Biochemist: Which surface of the target, an HTH TetR-type domain-containing protein, does this nanobody cover?

Target sequence: MVKQTFLNLPDEKKKRITAALLHEFSNHALIDAQVARIVKDANIARGAFYKYFDNLTDAYTYLYRIAIQEIHMNMHPSEKFDPAFFYDRVCEFISETQHSKYEAMMKLHMLRNEAALPSAMKTNSEQLLKMSPEMWSAMVLSHEVINSVFVDPENREKNLKRFKESLYLIDRGSKR

Starting nanobody: EVQLVESGGGLVQAGGSLRLSCVASGISVSTDGMAWYRQPPGNERDWVATITIVFTKYADSVKGRFTVSRDNAKNTLYLQMNSLEPEDTATYYCWDNDNFIWGQGTLVTVSS

Predicted starting complex, target first:
Amino acid sequence: MVKQTFLNLPDEKKKRITAALLHEFSNHALIDAQVARIVKDANIARGAFYKYFDNLTDAYTYLYRIAIQEIHMNMHPSEKFDPAFFYDRVCEFISETQHSKYEAMMKLHMLRNEAALPSAMKTNSEQLLKMSPEMWSAMVLSHEVINSVFVDPENREKNLKRFKESLYLIDRGSKR
Amino acid sequence: EVQLVESGGGLVQAGGSLRLSCVASGISVSTDGMAWYRQPPGNERDWVATITIVFTKYADSVKGRFTVSRDNAKNTLYLQMNSLEPEDTATYYCWDNDNFIWGQGTLVTVSS
């Protein structure tokens, strides 16, 4: 969890430190990351890093949240199951990620870092249990197909086609 | 339990100002990505503004007129709306981007 000392920094300094994190985690998987490179890039003392973050995993988790917040910033949320809408939103997310400054970091996330962060994809478990079967299925399939586009790009079209077909199968079942 | 409650809507003349509040419980406005959306009568919800730890961004239609801010001590998100136009008439919603939760909305009517 990012510390209150970081939250209280001037916006310019928060942005500079965040940019240094993005540089490190765009070029190095979490297991290979170094505080020394980050503090040099951000022009801060090593001790200051630990006033802001507990460790590299904490700094990475903060950066990942910022990236997701920016990629999702202007995507219209849906409150009901609509297979065409879910398909379009997934394609938008993939495109926004690929055209963002976060692309390299997100690719490393999916290839290397996600498995090292067992709580990284944690959602509110009470919210998950309240989801309808079709909404929950759409969420799980969306996560899977997004990962597949970055991990297995040769099969992008096949995986997206299967995703779309799966959403429409679910739609037919939910109407019964 | 996560809950967002908007207030501060009402009737205001064109050129006027209004400040909306969104009081949050069960989440932290200081760390979550928070947003304002609006739904004009008979239309879909449109994005208005987003605030995070590191950035604040606005839709082109409200830039320079609207300011989003937050008060961490009160766990409250604000939308200061200046130079209001009749086109700003809508129900305004608070949104938590990390928890996927909407508030119930507050109606703003801008009269000429």

Structural biologist: A largely helical face. The binder's CDR1, CDR2 and CDR3 loops meet target Leu7, Lys14 and the helix from Tyr62 to Met73, while its framework lies against the following loop, as far as Glu79. Numbering is sequential along each chain, not an antibody scheme. Every structure and outcome here is computed, not measured.

Biochemist: The starting design is our first reference, and the opening round is Val54Asp + Asn97Leu. Val54 in CDR2 rests on target Lys14 and Ile66; Asn97 in CDR3 grazes Gln69 and His72. Is this likely to hurt the interaction?

Structural biologist: Yes, it likely does, so the reference stays. The pose shifts, Leu97 reaches target His72 and Met73, and Asp54 keeps only Ile66. A carboxylate may suit that greasy spot poorly, though either mutation could be responsible.

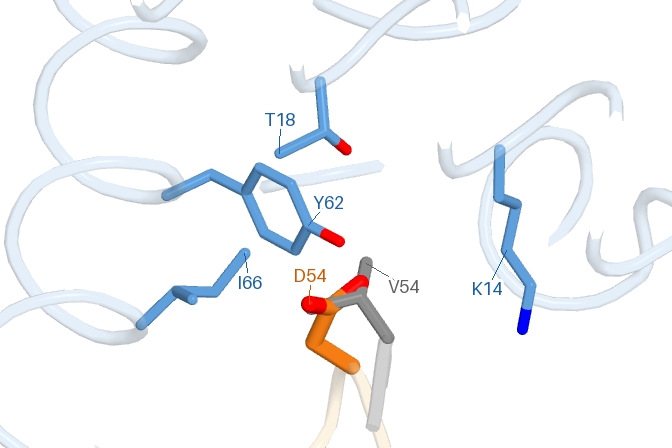
Val54Asp near target Lys14, Thr18, Tyr62 and Ile66, with the old side chain gray, the new one orange and target residues blue. Here and below, any dashes link polar atoms that lie close in one sampled model; the description keeps to bonds found in a majority of the models.

Biochemist: Is Val54Leu, at that same contact with target Lys14 and Ile66, tolerated without loss of affinity?

Structural biologist: Yes, and predicted affinity even improves. Leucine keeps both partners and adds target Lys15 and Thr18, probably because its longer reach covers more of the lysines' hydrocarbon stems. This becomes the reference.

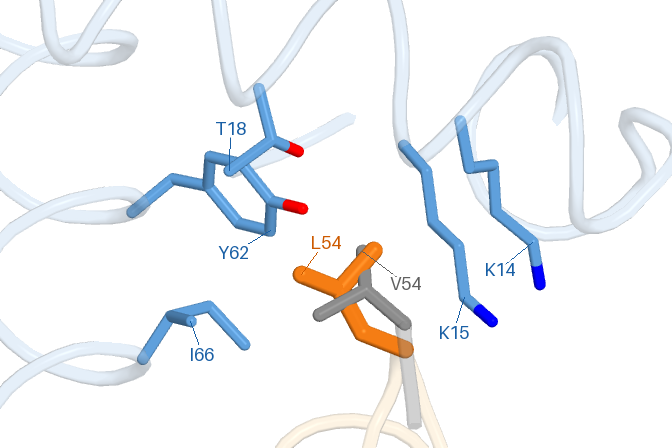
Val54Leu with target Lys14, Lys15, Thr18, Tyr62 and Ile66.

Biochemist: Take Ile53Phe + Asp98Ser. Ile53 in CDR2 touches target Leu7, Tyr62 and Ile66, and its backbone hydrogen-bonds to Lys14. Asp98 in CDR3 has a salt bridge to Arg65 and a hydrogen bond to Gln69. Which way does binding move?

Structural biologist: Sharply downward in the prediction, and the pair is dropped. Phe53 retains only target Leu7 and Tyr62, while Ser98 hardly reaches Arg65. Both an ill-fitting ring and the missing charge could contribute.

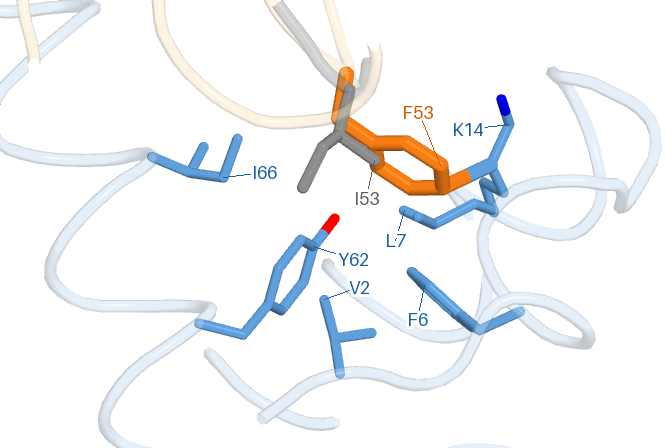
Ile53Phe among target Leu7, Lys14, Tyr62 and Ile66.

Biochemist: Should we expect improvement from Leu54Val + Asn99Arg? Leu54 covers target Lys14, Lys15, Thr18 and Ile66; Asn99 in CDR3 just brushes Asn124.

Structural biologist: No, expect a decline, so we keep the reference. Arg99 gains a backbone hydrogen bond to target Gln127, but valine gives up Lys15 and Thr18. Undoing the leucine's packing plausibly explains the loss, leaving arginine's own effect unclear.

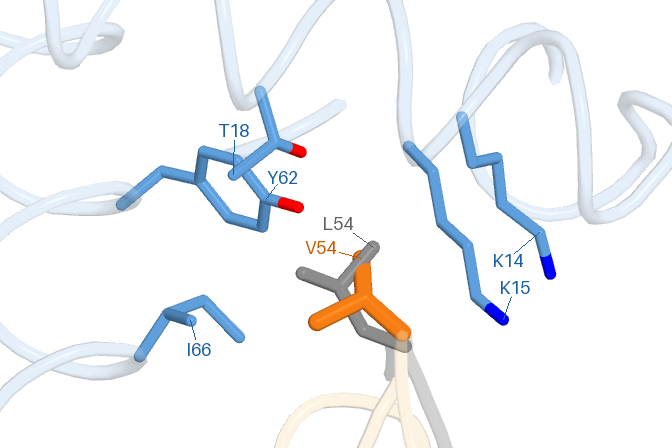
Leu54Val beside target Lys14, Lys15, Thr18 and Ile66.

Biochemist: Would Thr31Tyr + Phe100Lys do harm? Thr31 in CDR1 sits on target Leu7 and hydrogen-bonds to Arg65 and, through its backbone, Gln69. Phe100 in CDR3 lies against Met139.

Structural biologist: Yes, the predicted harm is large, and neither is kept. The binder shifts, Tyr31 holds only target Leu7, and Lys100 finds no stable partner. Lost hydrogen bonds and lost hydrophobic contact are both candidate causes.

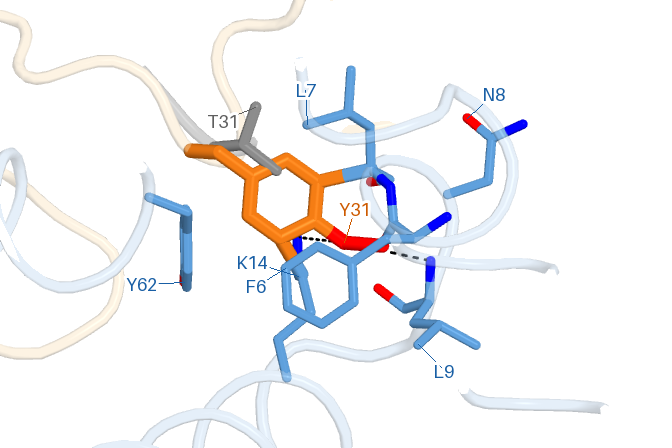
Thr31Tyr near target Phe6, Leu7, Asn8 and Lys14, with the old binder laid onto the new pose.

Biochemist: Is Thr50Tyr + Ile101Ser tolerated? Thr50 in CDR2 skims target Met73, and Ile101 in CDR3 contacts Gln127.

Structural biologist: Yes, with predicted affinity about unchanged, so the reference stands. Tyr50 lies on target Met73 and hydrogen-bonds to the Gln69 backbone, while Ser101 loses contact. A gain may offset a loss, or neither may matter much.

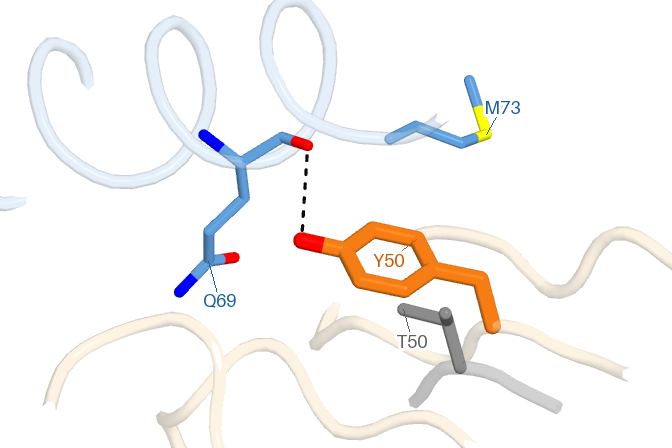
Thr50Tyr with target Gln69 and Met73.

Biochemist: In which direction does Asp98Gly alone take binding, given the aspartate's bonds to target Arg65 and Gln69?

Structural biologist: Downward: modelled binding deteriorates, and Asp98 stays. Glycine makes no lasting contact. With just one mutation, this is good evidence that the aspartate contributes, probably through its salt bridge, although glycine may also loosen the loop.

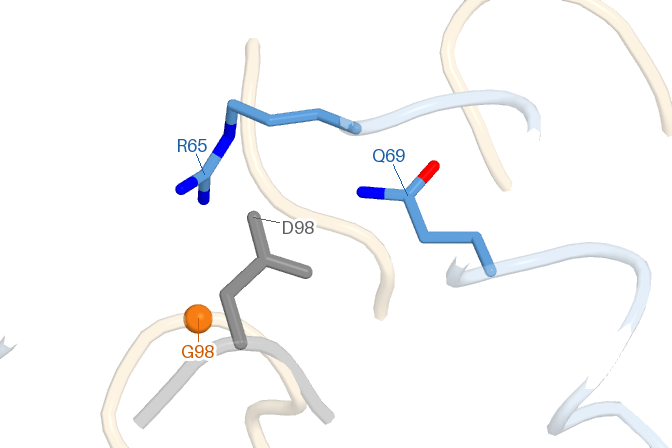
Asp98Gly opposite target Arg65 and Gln69.

Biochemist: Should Thr31Ser + Asn99Tyr improve the binder? Thr31 engages target Leu7, Arg65 and Gln69, whereas Asn99 is at the fringe of Asn124.

Structural biologist: No, a decline is expected, and we discard both. Ser31 keeps only a backbone hydrogen bond to target Arg65, and Tyr99 makes one to Gln127. Losing threonine's methyl group may cost the Leu7 packing, but the tyrosine could share the blame.

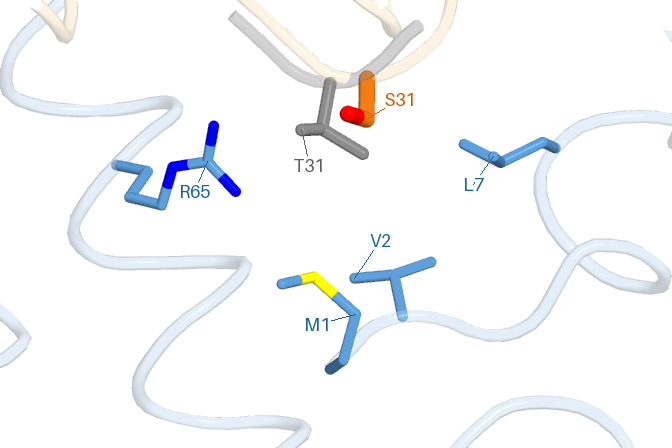
Thr31Ser near target Met1, Val2, Leu7 and Arg65.

Biochemist: Is Leu54Tyr + Asp98Asn likely to hurt? It replaces the leucine over target Lys14, Lys15, Thr18 and Ile66, and the acid bonded to Arg65 and Gln69.

Structural biologist: Yes, severely in the prediction, so the reference holds. No reliable binding arrangement emerges, leaving no contacts to interpret. Tyrosine may be too bulky, and asparagine cannot form a salt bridge.

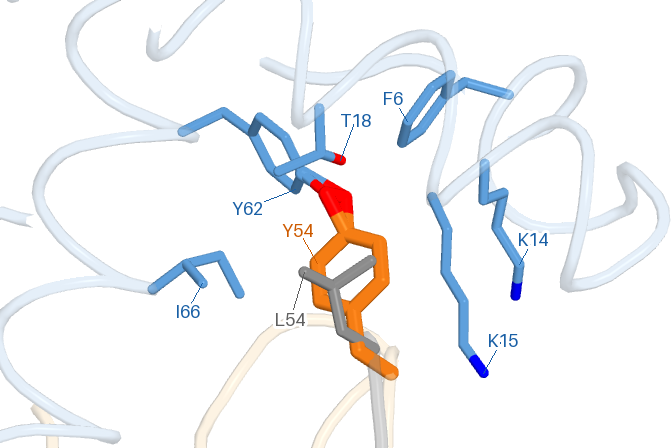
Leu54Tyr with target Lys14, Lys15, Thr18, Tyr62 and Ile66.

Biochemist: Does affinity survive Ser30Ala + Thr52Ile? Ser30 in CDR1 grazes target Leu7, and Thr52 in CDR2 rests on Gln69.

Structural biologist: Yes, and it is predicted to rise, making this the reference. Ala30 still only grazes Leu7, but Ile52 spans target Gln69, Glu70 and Met73. Binder Tyr37 and Lys57 gain hydrogen bonds to target His76 and Asn74, while Ile53 lets go of Leu7 and Lys14. Extra nonpolar coverage of the helix is a plausible cause, though isoleucine is not tested alone.

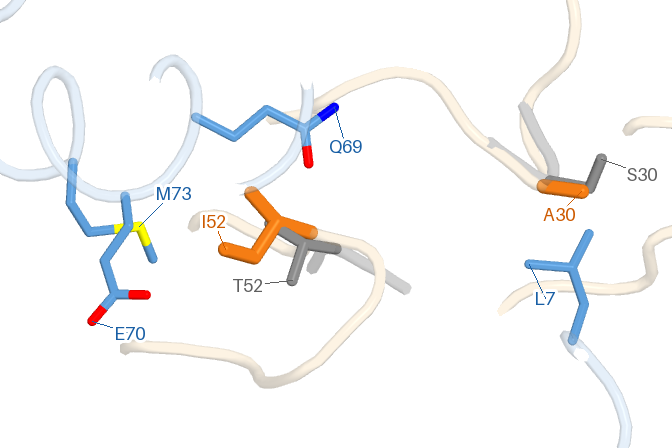
Thr52Ile and Ser30Ala with target Leu7, Gln69, Glu70 and Met73.

Biochemist: Which way does Asp98Glu move binding? The aspartate still pairs with target Arg65 and Gln69.

Structural biologist: Neither way, by the prediction, so aspartate remains. Glutamate preserves the salt bridge and hydrogen bond, and also packs against Arg65. The negative charge seems to matter more than the length.

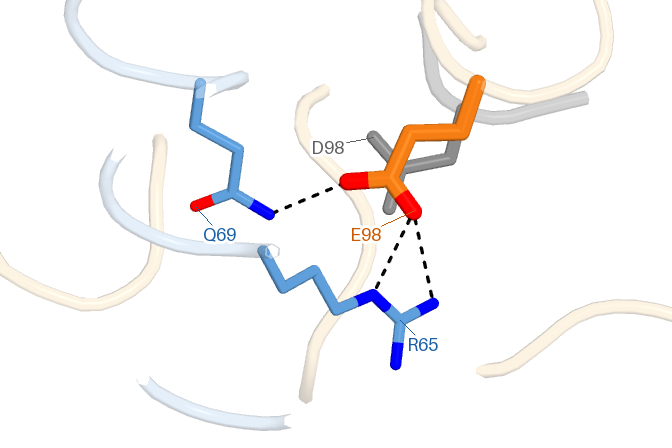
Asp98Glu facing target Arg65 and Gln69.

Biochemist: Should we expect improvement from Gly33Met + Phe55Gly? Gly33 in CDR1 scarcely meets target Gln69, while Phe55 in CDR2 lies on Glu70 and Met73.

Structural biologist: Yes, improvement is expected, and both enter the reference. Met33 settles on target Gln69 and His72, and Gly55 has no steady partner. Binder Asp98 trades its Gln69 bond for a backbone bond to Thr123, and Asn99 bonds to the Asn124 backbone. Methionine may fill an empty space, or glycine may ease the CDR2 turn; this round cannot separate them.

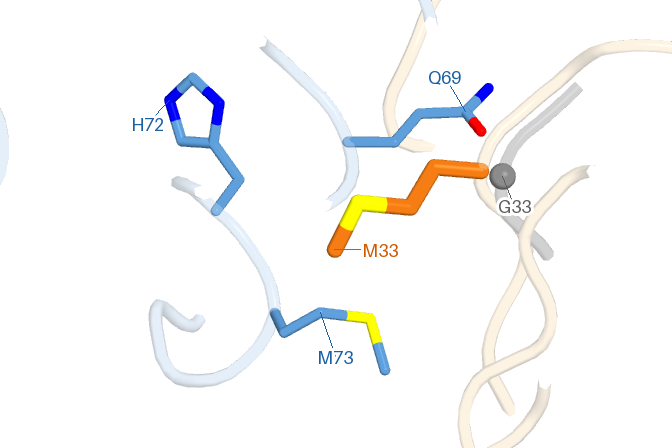
Gly33Met against target Gln69, His72 and Met73.

Biochemist: Would Val29Ile + Ile53Leu weaken the interaction? Val29 in CDR1 brushes target Lys122. Ile53 now contacts Tyr62, Ile66 and Gln69, with a backbone hydrogen bond to the last.

Structural biologist: No, it probably stays the same, as does the reference. Leu53 reproduces all those contacts, and Ile29 has no stable partner. Either aliphatic isomer appears to fit at 53.

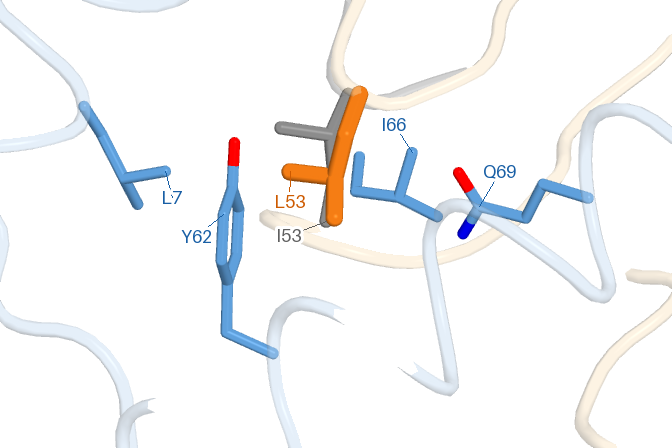
Ile53Leu among target Leu7, Tyr62, Ile66 and Gln69.

Biochemist: Phe100 now nestles against target Thr123, Met131 and Met139. Is Phe100Leu tolerated?

Structural biologist: Yes, with computed affinity essentially unchanged, though it is not adopted. Leucine only skims Met131, so the ring's packing apparently contributes less than its contacts suggest.

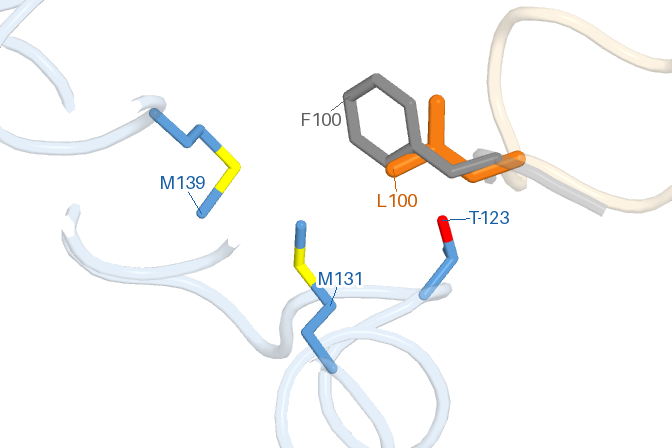
Phe100Leu near target Thr123, Met131 and Met139.

Biochemist: What direction for Asp32Asn + Asn99Glu? Asp32 in CDR1 forms salt bridges with target Arg65 and Lys122, and Asn99 hydrogen-bonds to the Asn124 backbone.

Structural biologist: No real change is predicted, and the reference stays. Asn32 merely brushes target Arg65 and Gln69, and Glu99 grazes Gln127. The contacts do not explain why losing those bonds costs so little.

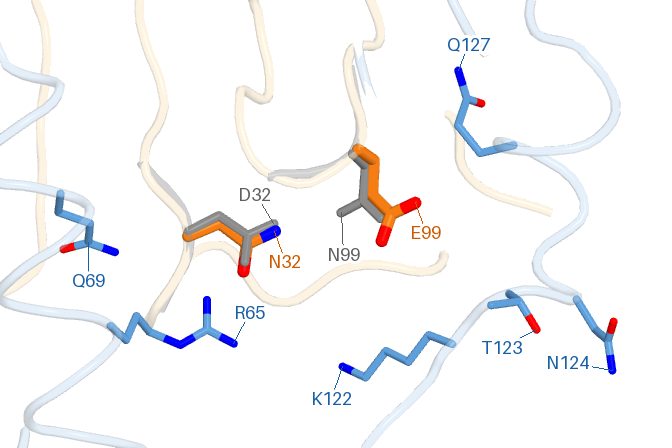
Asn99Glu and Asp32Asn with target Arg65, Gln69, Lys122, Asn124 and Gln127.

Biochemist: Should Ser28Thr + Thr31Lys help? In CDR1, the Ser28 backbone hydrogen-bonds to target Lys122, and Thr31 still engages Leu7, Arg65 and Gln69.

Structural biologist: No, expect no meaningful change; neither is carried forward. Thr28 loses contact, while Lys31 keeps the backbone bond to Gln69 and stretches across target Met1, Val2 and Arg65. That packing may replace what threonine offers. The serine and tyrosine variants, by contrast, both lack the Gln69 bond.

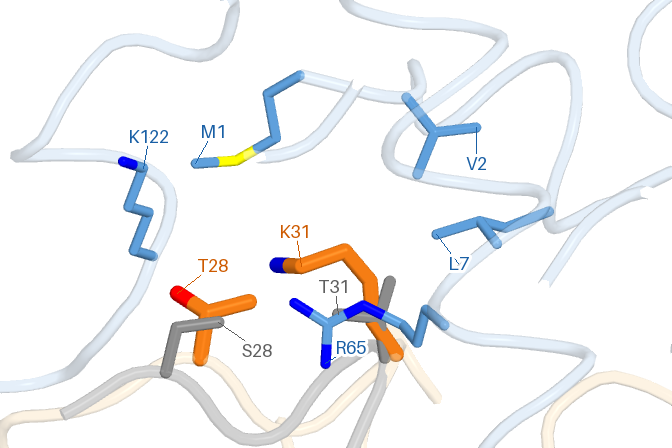
Thr31Lys and Ser28Thr with target Met1, Val2, Leu7, Arg65 and Lys122.

Biochemist: Is Ser28Glu + Ile53Lys likely to hurt? Ser28 has that bond to target Lys122, and Ile53 sits on Tyr62, Ile66 and Gln69.

Structural biologist: Yes, a large loss is predicted, and the pair is set aside. Glu28 makes no steady contact, and Lys53 keeps only target Ile66 and the backbone bond to Gln69. A positive charge on a hydrophobic patch near Arg65 is the likelier culprit, since the Ser28 bond also disappears in the previous round without evident cost, but glutamate is not ruled out.

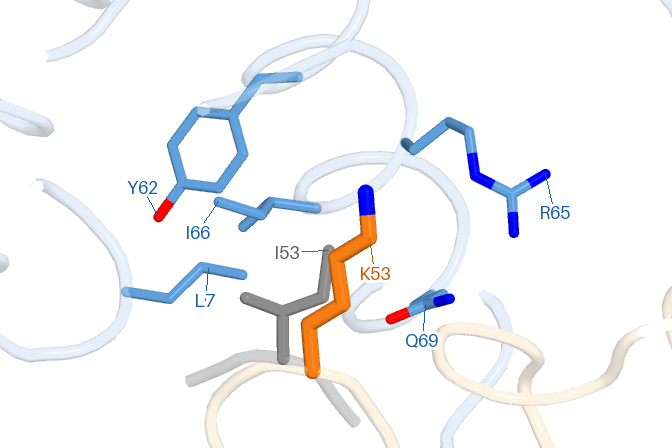
Ile53Lys among target Tyr62, Arg65, Ile66 and Gln69.

Biochemist: Which design comes out best overall?

Structural biologist: The one carrying Ser30Ala + Gly33Met + Thr52Ile + Val54Leu + Phe55Gly. It is predicted to bind far better than the start, with a confidently modelled interface.

Final nanobody: EVQLVESGGGLVQAGGSLRLSCVASGISVATDMMAWYRQPPGNERDWVATIIILGTKYADSVKGRFTVSRDNAKNTLYLQMNSLEPEDTATYYCWDNDNFIWGQGTLVTVSS

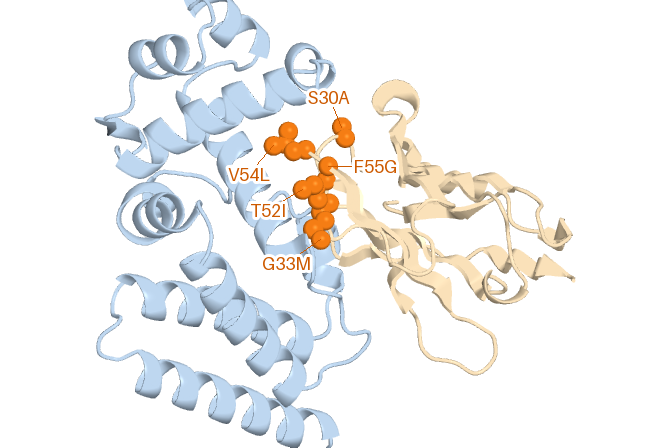
The whole final complex, target pale blue and binder pale orange, with side chains that differ from the start as orange spheres.

Biochemist: So what does this target want from a binder?

Structural biologist: The predictions favor aliphatic side chains over its helical face, plus an acid facing Arg65. The clearest evidence is for binder Leu54, on target Lys14, Thr18 and Ile66, and for aspartate or glutamate at binder position 98. Position 53 takes isoleucine or leucine against target Tyr62 and Ile66. Ile52 and Met33 cover target Gln69, His72 and Met73, though each arrives with a partner mutation, Ala30 and Gly55 respectively. Position 31 accepts threonine or lysine, both keeping the backbone bond to target Gln69. The binder's framework Tyr37, Arg45, Trp47 and Trp102, along with Trp95, meet the target loop from His76 to Glu79, but their importance is untested.

The predictions argue against removing the acid at 98. Less certainly, because these come in pairs, they disfavor phenylalanine or lysine at 53, aspartate or tyrosine at 54, and serine or tyrosine at 31.